# Substitutions in a minibinder against a DNA-deoxyinosine glycosylase

The starting design is a 68-residue minibinder that lays four strands and their neighbouring loops against the DNA-deoxyinosine glycosylase of Candidatus Fimimonas.

Target sequence: MILQGFAPVFDENSRILVLGSFPSVKSRRTEFYYGNNRNRFWHVMQQAFGGSIRTKEDKISLCLANGIALWDIVQSCTAKGSLDSSLRNVSLVDLSLLNGCPLQKILCNGALAYKLVVKAYGGSLPVFKMPSTSPANVRFDGQVWIRALTGKE

Starting binder: MIRRILVREAIRRLRRTGRRLVDFTIKRGDKTYTVYARVRPNGRLRLYVYILDKRNPQYTLEIIDVKI

Modelled complex:
């Protein structure tokens, strides 16, 4: 079964690109980034910038107002069964779509995203490996994300 | 034609919800249109249209600016 990643979220003011690997099963069910209630990404965004994270529109508005772009590095893949851990036939996104954005850095959400981005990205922006916001990361430290998102790094 | 459909739907959702940003997805033929539409500070409507074509599955972006 061929799976497709989400459309990116960005505009002409985007300064920081957050890249995951591919949407989780729960995110695909809710049809937006980091849709699992236990995923810490949106709580970190709210801590960093304030504002509402109640709806999809609130989340998009929060990203755009604060210069944060969202995407995943995997454009499409096939999966065996329902497990996300075995992505196959991976096709990566074309990051040149964001060439018009004043991006300053790339934050990779988790090790798989970082690995794929380092392999695929040939540009000059600094690329950071961020602690995964997944609930599976029991040692999550949200301050690493907050510092990176607010520009203190 | 698709441009007119997307703009009409964006305006309808903005009026119905009273929000300054709406989003939606429309599928037509082999293409999926993911739209974020917002009212800018100058009062104009801007649509960011992300287009995925099943035959060449990479997103492209079309920006539509509309006077309302």

On one side, binder residues R19, L21 and D23 meet the target helix carrying K56, E57 and I60. The binder's Y36, Y48, Y50 and Y59 line a target loop running from G5 to E12, while its R38, R40 and R46 form salt bridges with that loop's acidic end, D11 and E12.

Each candidate is made from the parent sequence, the best design so far. Structures and outcomes are computed, not measured, with a structure prediction model scoring each variant's interface.

## 1. What does D23Y do at the target helix?

D23, on the binder's first strand, touches target K56 and I60. It forms a salt bridge with K56 but also lies near the negatively charged E57.

Predicted affinity rises, and D23Y enters the parent sequence. The tyrosine rests against target F32, K56, E57 and I60, with a backbone hydrogen bond to E57, and binder Y36 gains contacts too. Broader packing and relief from charge repulsion probably outweigh the lost salt bridge.

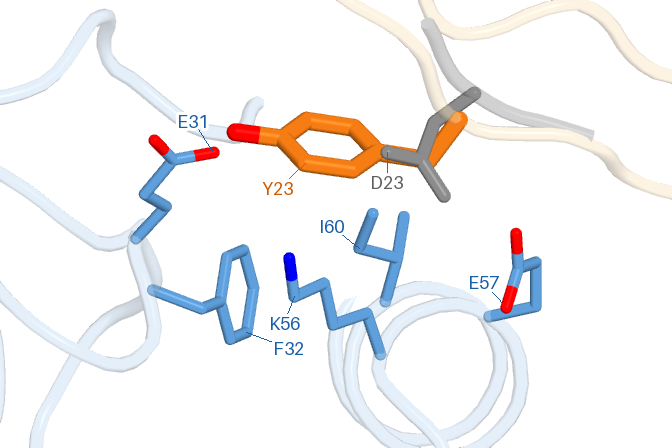
D23Y, with the old side chain in gray, the new one in orange and target E31, F32, K56, E57 and I60 in blue. Only one of the repeated predictions is pictured each time, with dashes for its possible hydrogen bonds; the text follows the consensus of the predictions, so the two can differ.

## 2. Does R40H change the picture?

R40, on the binder's second strand, pairs its charge with target E12.

Histidine is predicted to be tolerated, but the parent sequence stays as it is. H40 makes no lasting contact with the target, so this salt bridge looks dispensable, perhaps because binder R46 also engages E12.

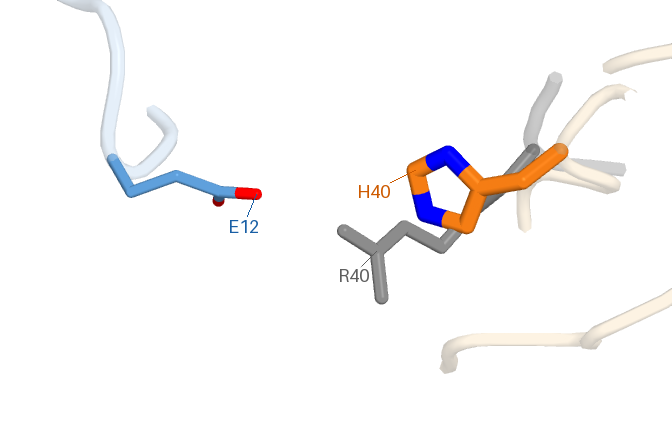
R40H beside target E12.

## 3. How does Y23I compare?

This substitution puts a branched aliphatic side chain in place of the ring that spans target F32, K56, E57 and I60.

The candidate is a poorer predicted binder, and Y23 stays. Isoleucine keeps the helix contacts but loses F32 and the hydrogen bond to E57, while binder Y36 shifts along the target loop. Hydrophobicity alone seems insufficient without the ring's reach.

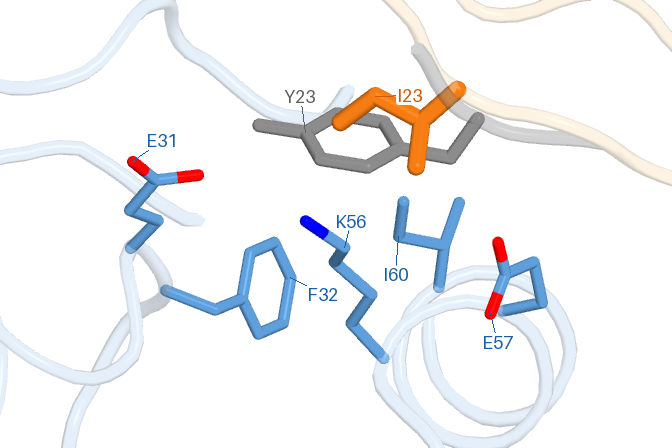
Y23I among target E31, F32, K56, E57 and I60.

## 4. What follows from Y48F/Q58A?

Y48, on the binder's third strand, touches target D11 and hydrogen bonds to E12. Q58, in a binder loop, touches target V93 and hydrogen bonds to the backbone of L92 and D94.

The pair is inferior by the score and is set aside. F48 still meets D11 but lacks the hydroxyl to bond with E12, and A58 only grazes target Q75. Lost hydrogen bonds are a plausible cause, though neither substitution can be singled out.

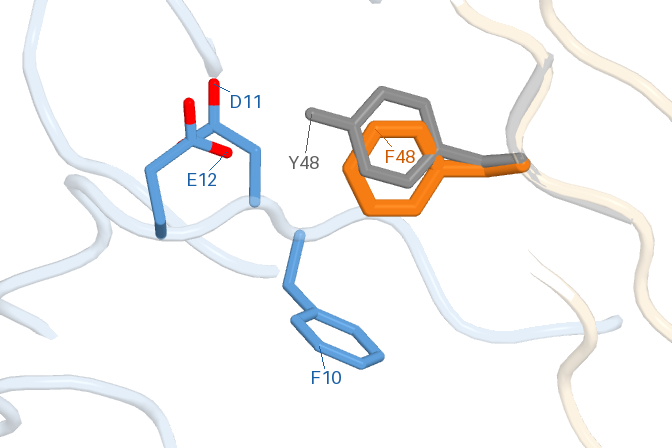
Y48F beside target F10, D11 and E12.

## 5. Where does Y23I/Y59F lead?

Binder Y23 covers target F32 and the helix. Y59, on the binder's fourth strand, lies against target F6, A7, P8 and Q75 and hydrogen bonds to the backbone of G5 and A7.

Predicted affinity falls, so both tyrosines stay. I23 again misses F32, while F59 keeps its packing partners without the hydrogen bonds. Because Y23I is unfavorable alone, this says little about Y59F.

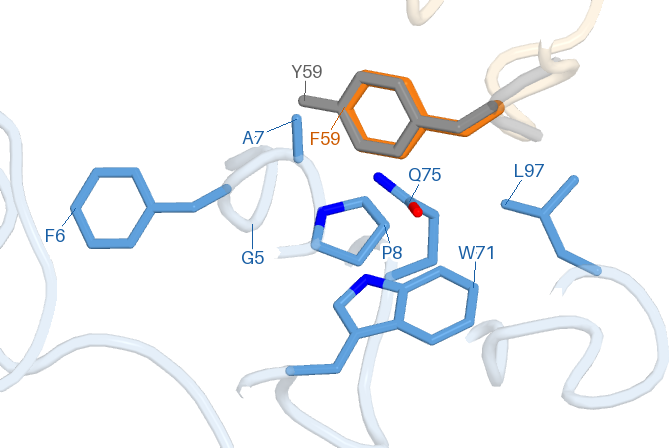
Y59F with target G5, F6, A7, P8, W71, Q75 and L97.

## 6. What happens with Y23V?

Valine, a short branched residue, replaces the binder tyrosine lying across target F32, K56, E57 and I60.

This is predicted to be severely damaging and is not kept. V23 loses all those partners and only brushes target F10 in an altered pose. Valine is probably too small to span the patch between F32 and the helix.

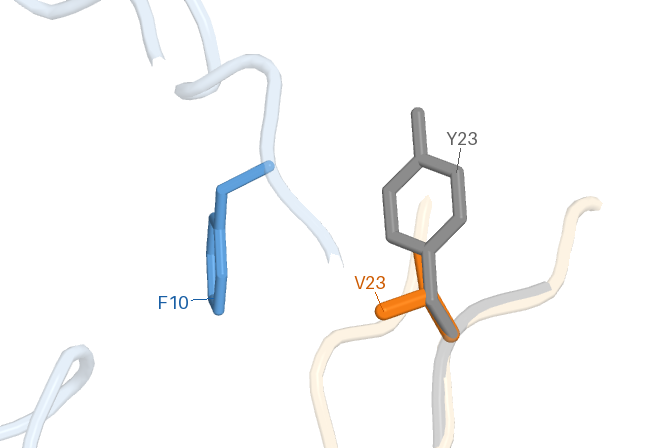
Y23V near target F10, with the old binder laid onto the new pose.

## 7. How does L52F fare?

L52, on the binder's third strand, sits against target Q4. Phenylalanine makes this position aromatic.

The candidate is inferior by the score, and the parent sequence keeps leucine. F52 touches the same Q4 and finds no new partner, so the contacts do not explain the drop.

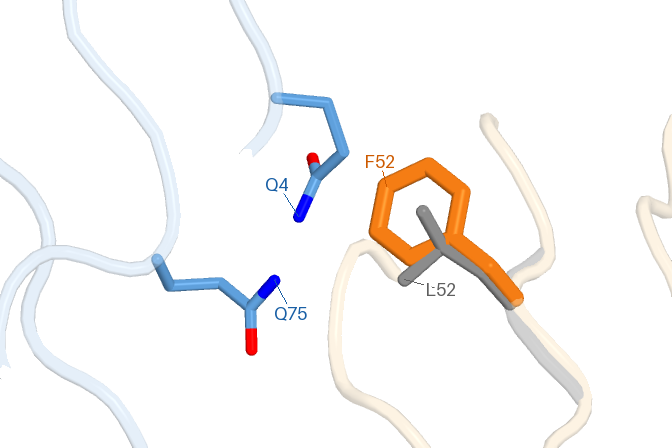
L52F next to target Q4 and Q75.

## 8. What does R19Y/Y23K do?

Binder loop residue R19 touches target E57 and forms a salt bridge with D58, close to the positively charged R54. Binder Y23 covers the adjoining patch of F32 and the helix.

Predicted affinity falls sharply, and the pair is dropped. Y19 has no stable partner, K23 touches only target I60, and binder Y36 and Y50 lose their hydrogen bonds to the target F10 backbone. Losing the ring at 23 is a likely contributor, although this candidate does not separate the two substitutions.

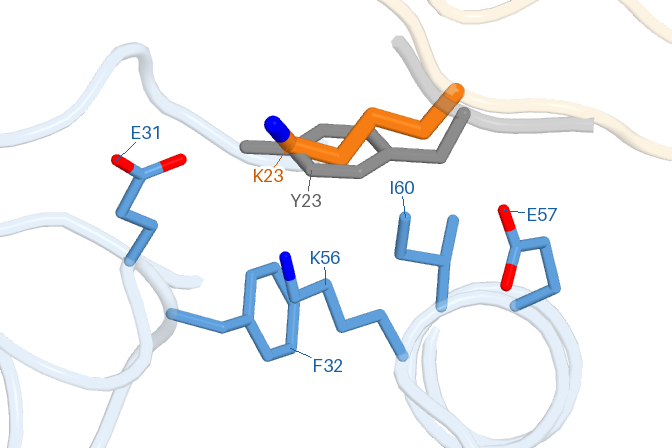
Y23K among target E31, F32, K56, E57 and I60.

## 9. What is the effect of R46E?

R46, on the binder's third strand, forms a salt bridge with target E12. Glutamate reverses its charge.

The result is a far poorer predicted binder, so R46 stays. The model cannot place this candidate reliably, leaving its contacts unknown. A reasonable inference is that attraction to E12 has turned into repulsion.

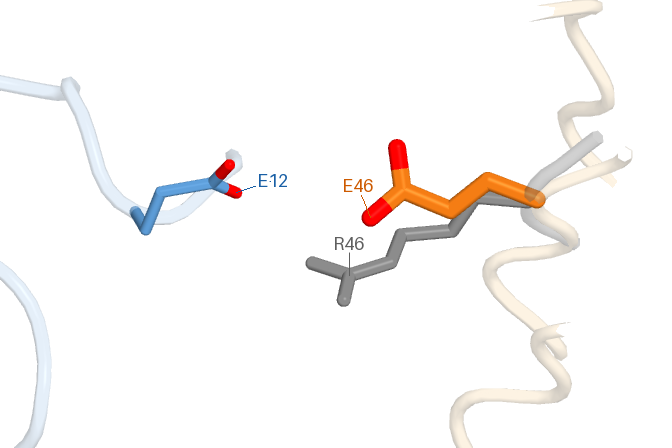
R46E near target E12, with the variant laid onto the parent's pose.

## 10. Does L61I matter?

L61, on the binder's fourth strand, leans on target F10. Isoleucine is the same size but branches closer to the backbone.

The substitution is predicted to be damaging and is left behind. I61 retains F10 and even adds target L97, so the contacts offer no clear reason.

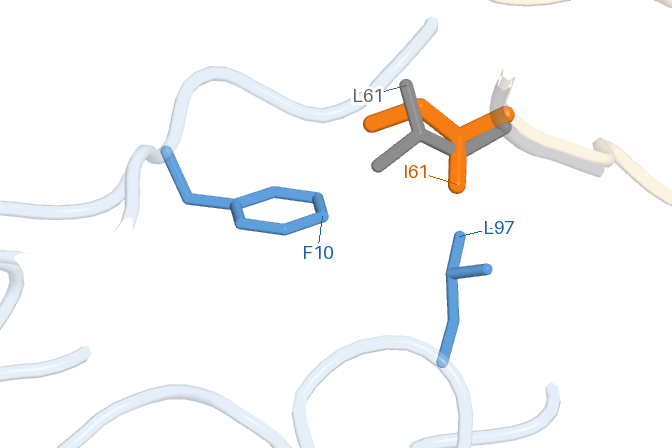
L61I with target F10 and L97.

## 11. What comes of Y50A?

Y50, on the binder's third strand, contacts target A7, P8 and F10 and hydrogen bonds to the F10 backbone. Alanine shortens it to a methyl group.

This candidate is superior by the score and becomes the parent sequence. A50 only skims A7. Target P8 now meets binder L61 instead of Y59, and binder R19 loses its bridge to target D58. The contacts alone do not explain the gain, though removing a bulky ring may let the strands settle more comfortably against the loop.

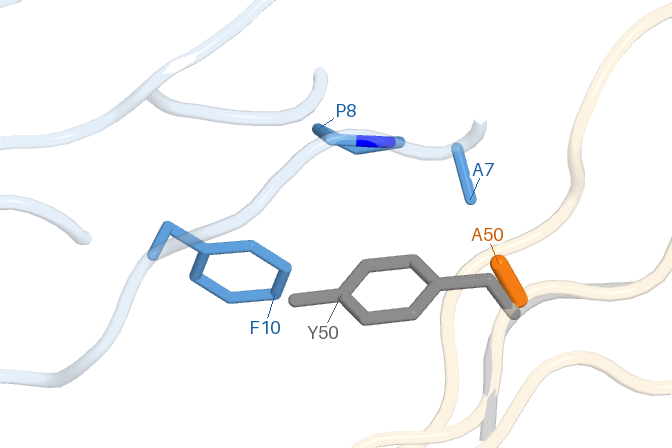
Y50A beside target A7, P8 and F10.

## 12. How does the interface respond to R19H?

Binder R19 now touches target E57 and remains near the like charge of R54.

Predicted affinity holds about level, and the parent sequence is unchanged. H19 finds no consistent partner, suggesting either that the arginine contributes little or that lost contact and relieved repulsion cancel out.

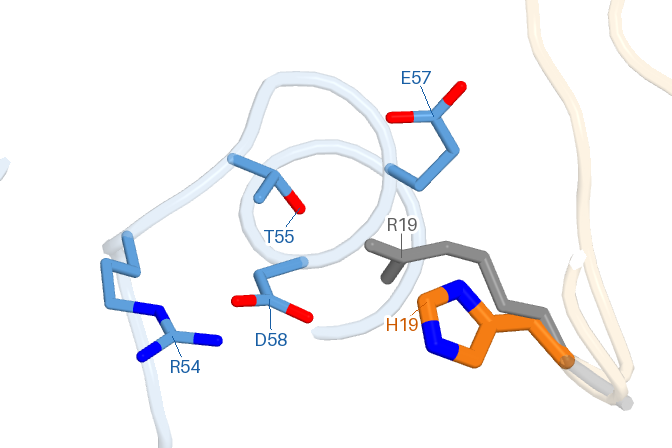
R19H near target R54, T55, E57 and D58.

## 13. What about R38Y?

R38, on the binder's second strand, forms salt bridges with target D11 and E12.

Tyrosine is predicted to be tolerated, without displacing arginine from the parent sequence. Y38 hydrogen bonds to D11, which may compensate for the missing charge pairs.

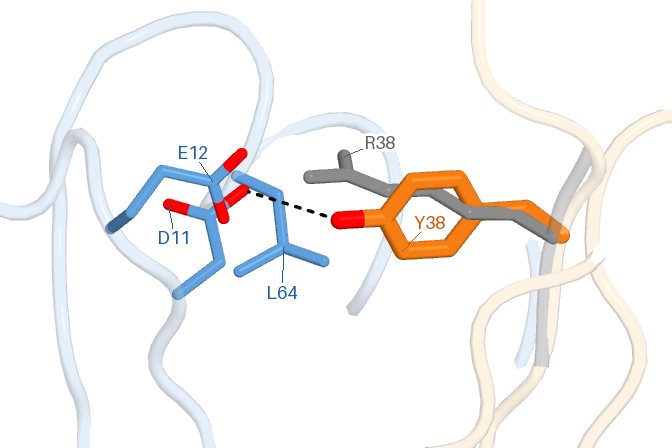
R38Y with target D11, E12 and L64.

## 14. How does L52W/Y59W play out?

Binder L52 touches target Q4. Binder Y59 contacts target F6, A7 and Q75 and hydrogen bonds to the backbone of G5 and A7.

Together the tryptophans are predicted to be advantageous, and both join the parent sequence. W52 hydrogen bonds to Q4 and spreads over Q4, Q75 and S76. W59 gives up the backbone hydrogen bonds and Q75, but keeps F6 and A7 and reaches target W71.

The larger rings probably cover this surface more fully, and tryptophan offers a hydrogen bond donor that F52 lacks. Neither substitution is tested alone, so the credit belongs to the pair.

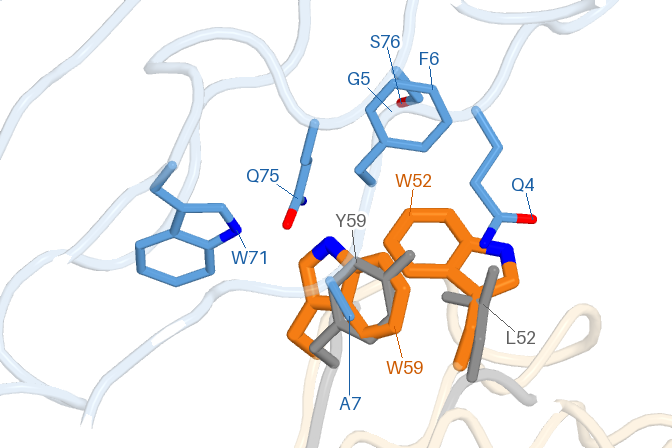
L52W/Y59W with target Q4, G5, F6, A7, W71, Q75 and S76.

## 15. What does R19Y do by itself?

In the current parent sequence, binder R19 lies against target E57 and forms a salt bridge with it.

The candidate is about equal by the score and is not carried forward. Y19 still touches E57 without the charge pairing. Position 19 appears permissive, which points toward Y23K as the main problem in candidate 8, although the parent sequences differ.

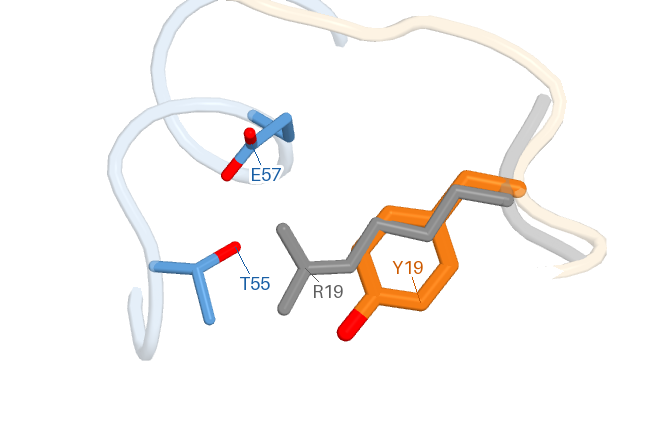
R19Y beside target T55 and E57.

## 16. What changes with W59K?

Binder W59 rests against target F6, A7 and W71. Lysine puts a flexible, charged chain in its place.

Predicted affinity falls steeply, and W59 stays. K59 hydrogen bonds to the target G5 backbone and, through its own backbone, to Q75, but the ring's packing is gone. Binder W52 also loses target S76. Polar contacts apparently cannot replace a ring on this hydrophobic patch.

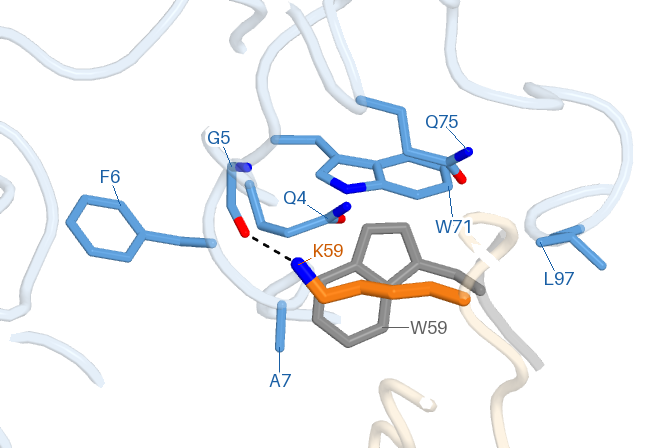
W59K with target Q4, G5, F6, A7, W71, Q75 and L97.

## What this target wants from a binder

The best design carries D23Y/Y50A/L52W/Y59W. It is a far better predicted binder than the starting design, and its interface is modelled with confidence.

Final binder: MIRRILVREAIRRLRRTGRRLVYFTIKRGDKTYTVYARVRPNGRLRLYVAIWDKRNPQWTLEIIDVKI

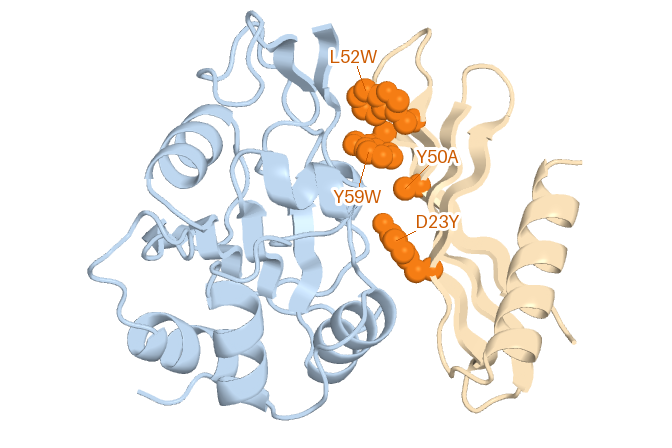
The final complex, with the target in pale blue, the binder in pale orange and the side chains that differ from the start as orange spheres.

The predictions favor aromatic side chains at two patches. Tyrosine at binder position 23 spans target F32 and the helix bearing K56, E57 and I60. Tryptophans at 52 and 59, favored as a pair, cover target Q4, F6, A7, W71, Q75 and S76. Along the target loop, alanine is preferred to tyrosine at binder position 50, and leucine to isoleucine at 61. Binder L21, T34 and Y36 also sit in the interface but are untested.

Facing target D11 and E12, the predictions favor keeping arginine at binder position 46. The hydrogen-bonding Y48 and Q58 are best retained too, though they are only tested together. Binder positions 19, 38 and 40 accept the single substitutions tried.

The changes to avoid, by these predictions, are aliphatic residues and probably lysine at 23, a negative charge at 46, phenylalanine at 52 and lysine at 59.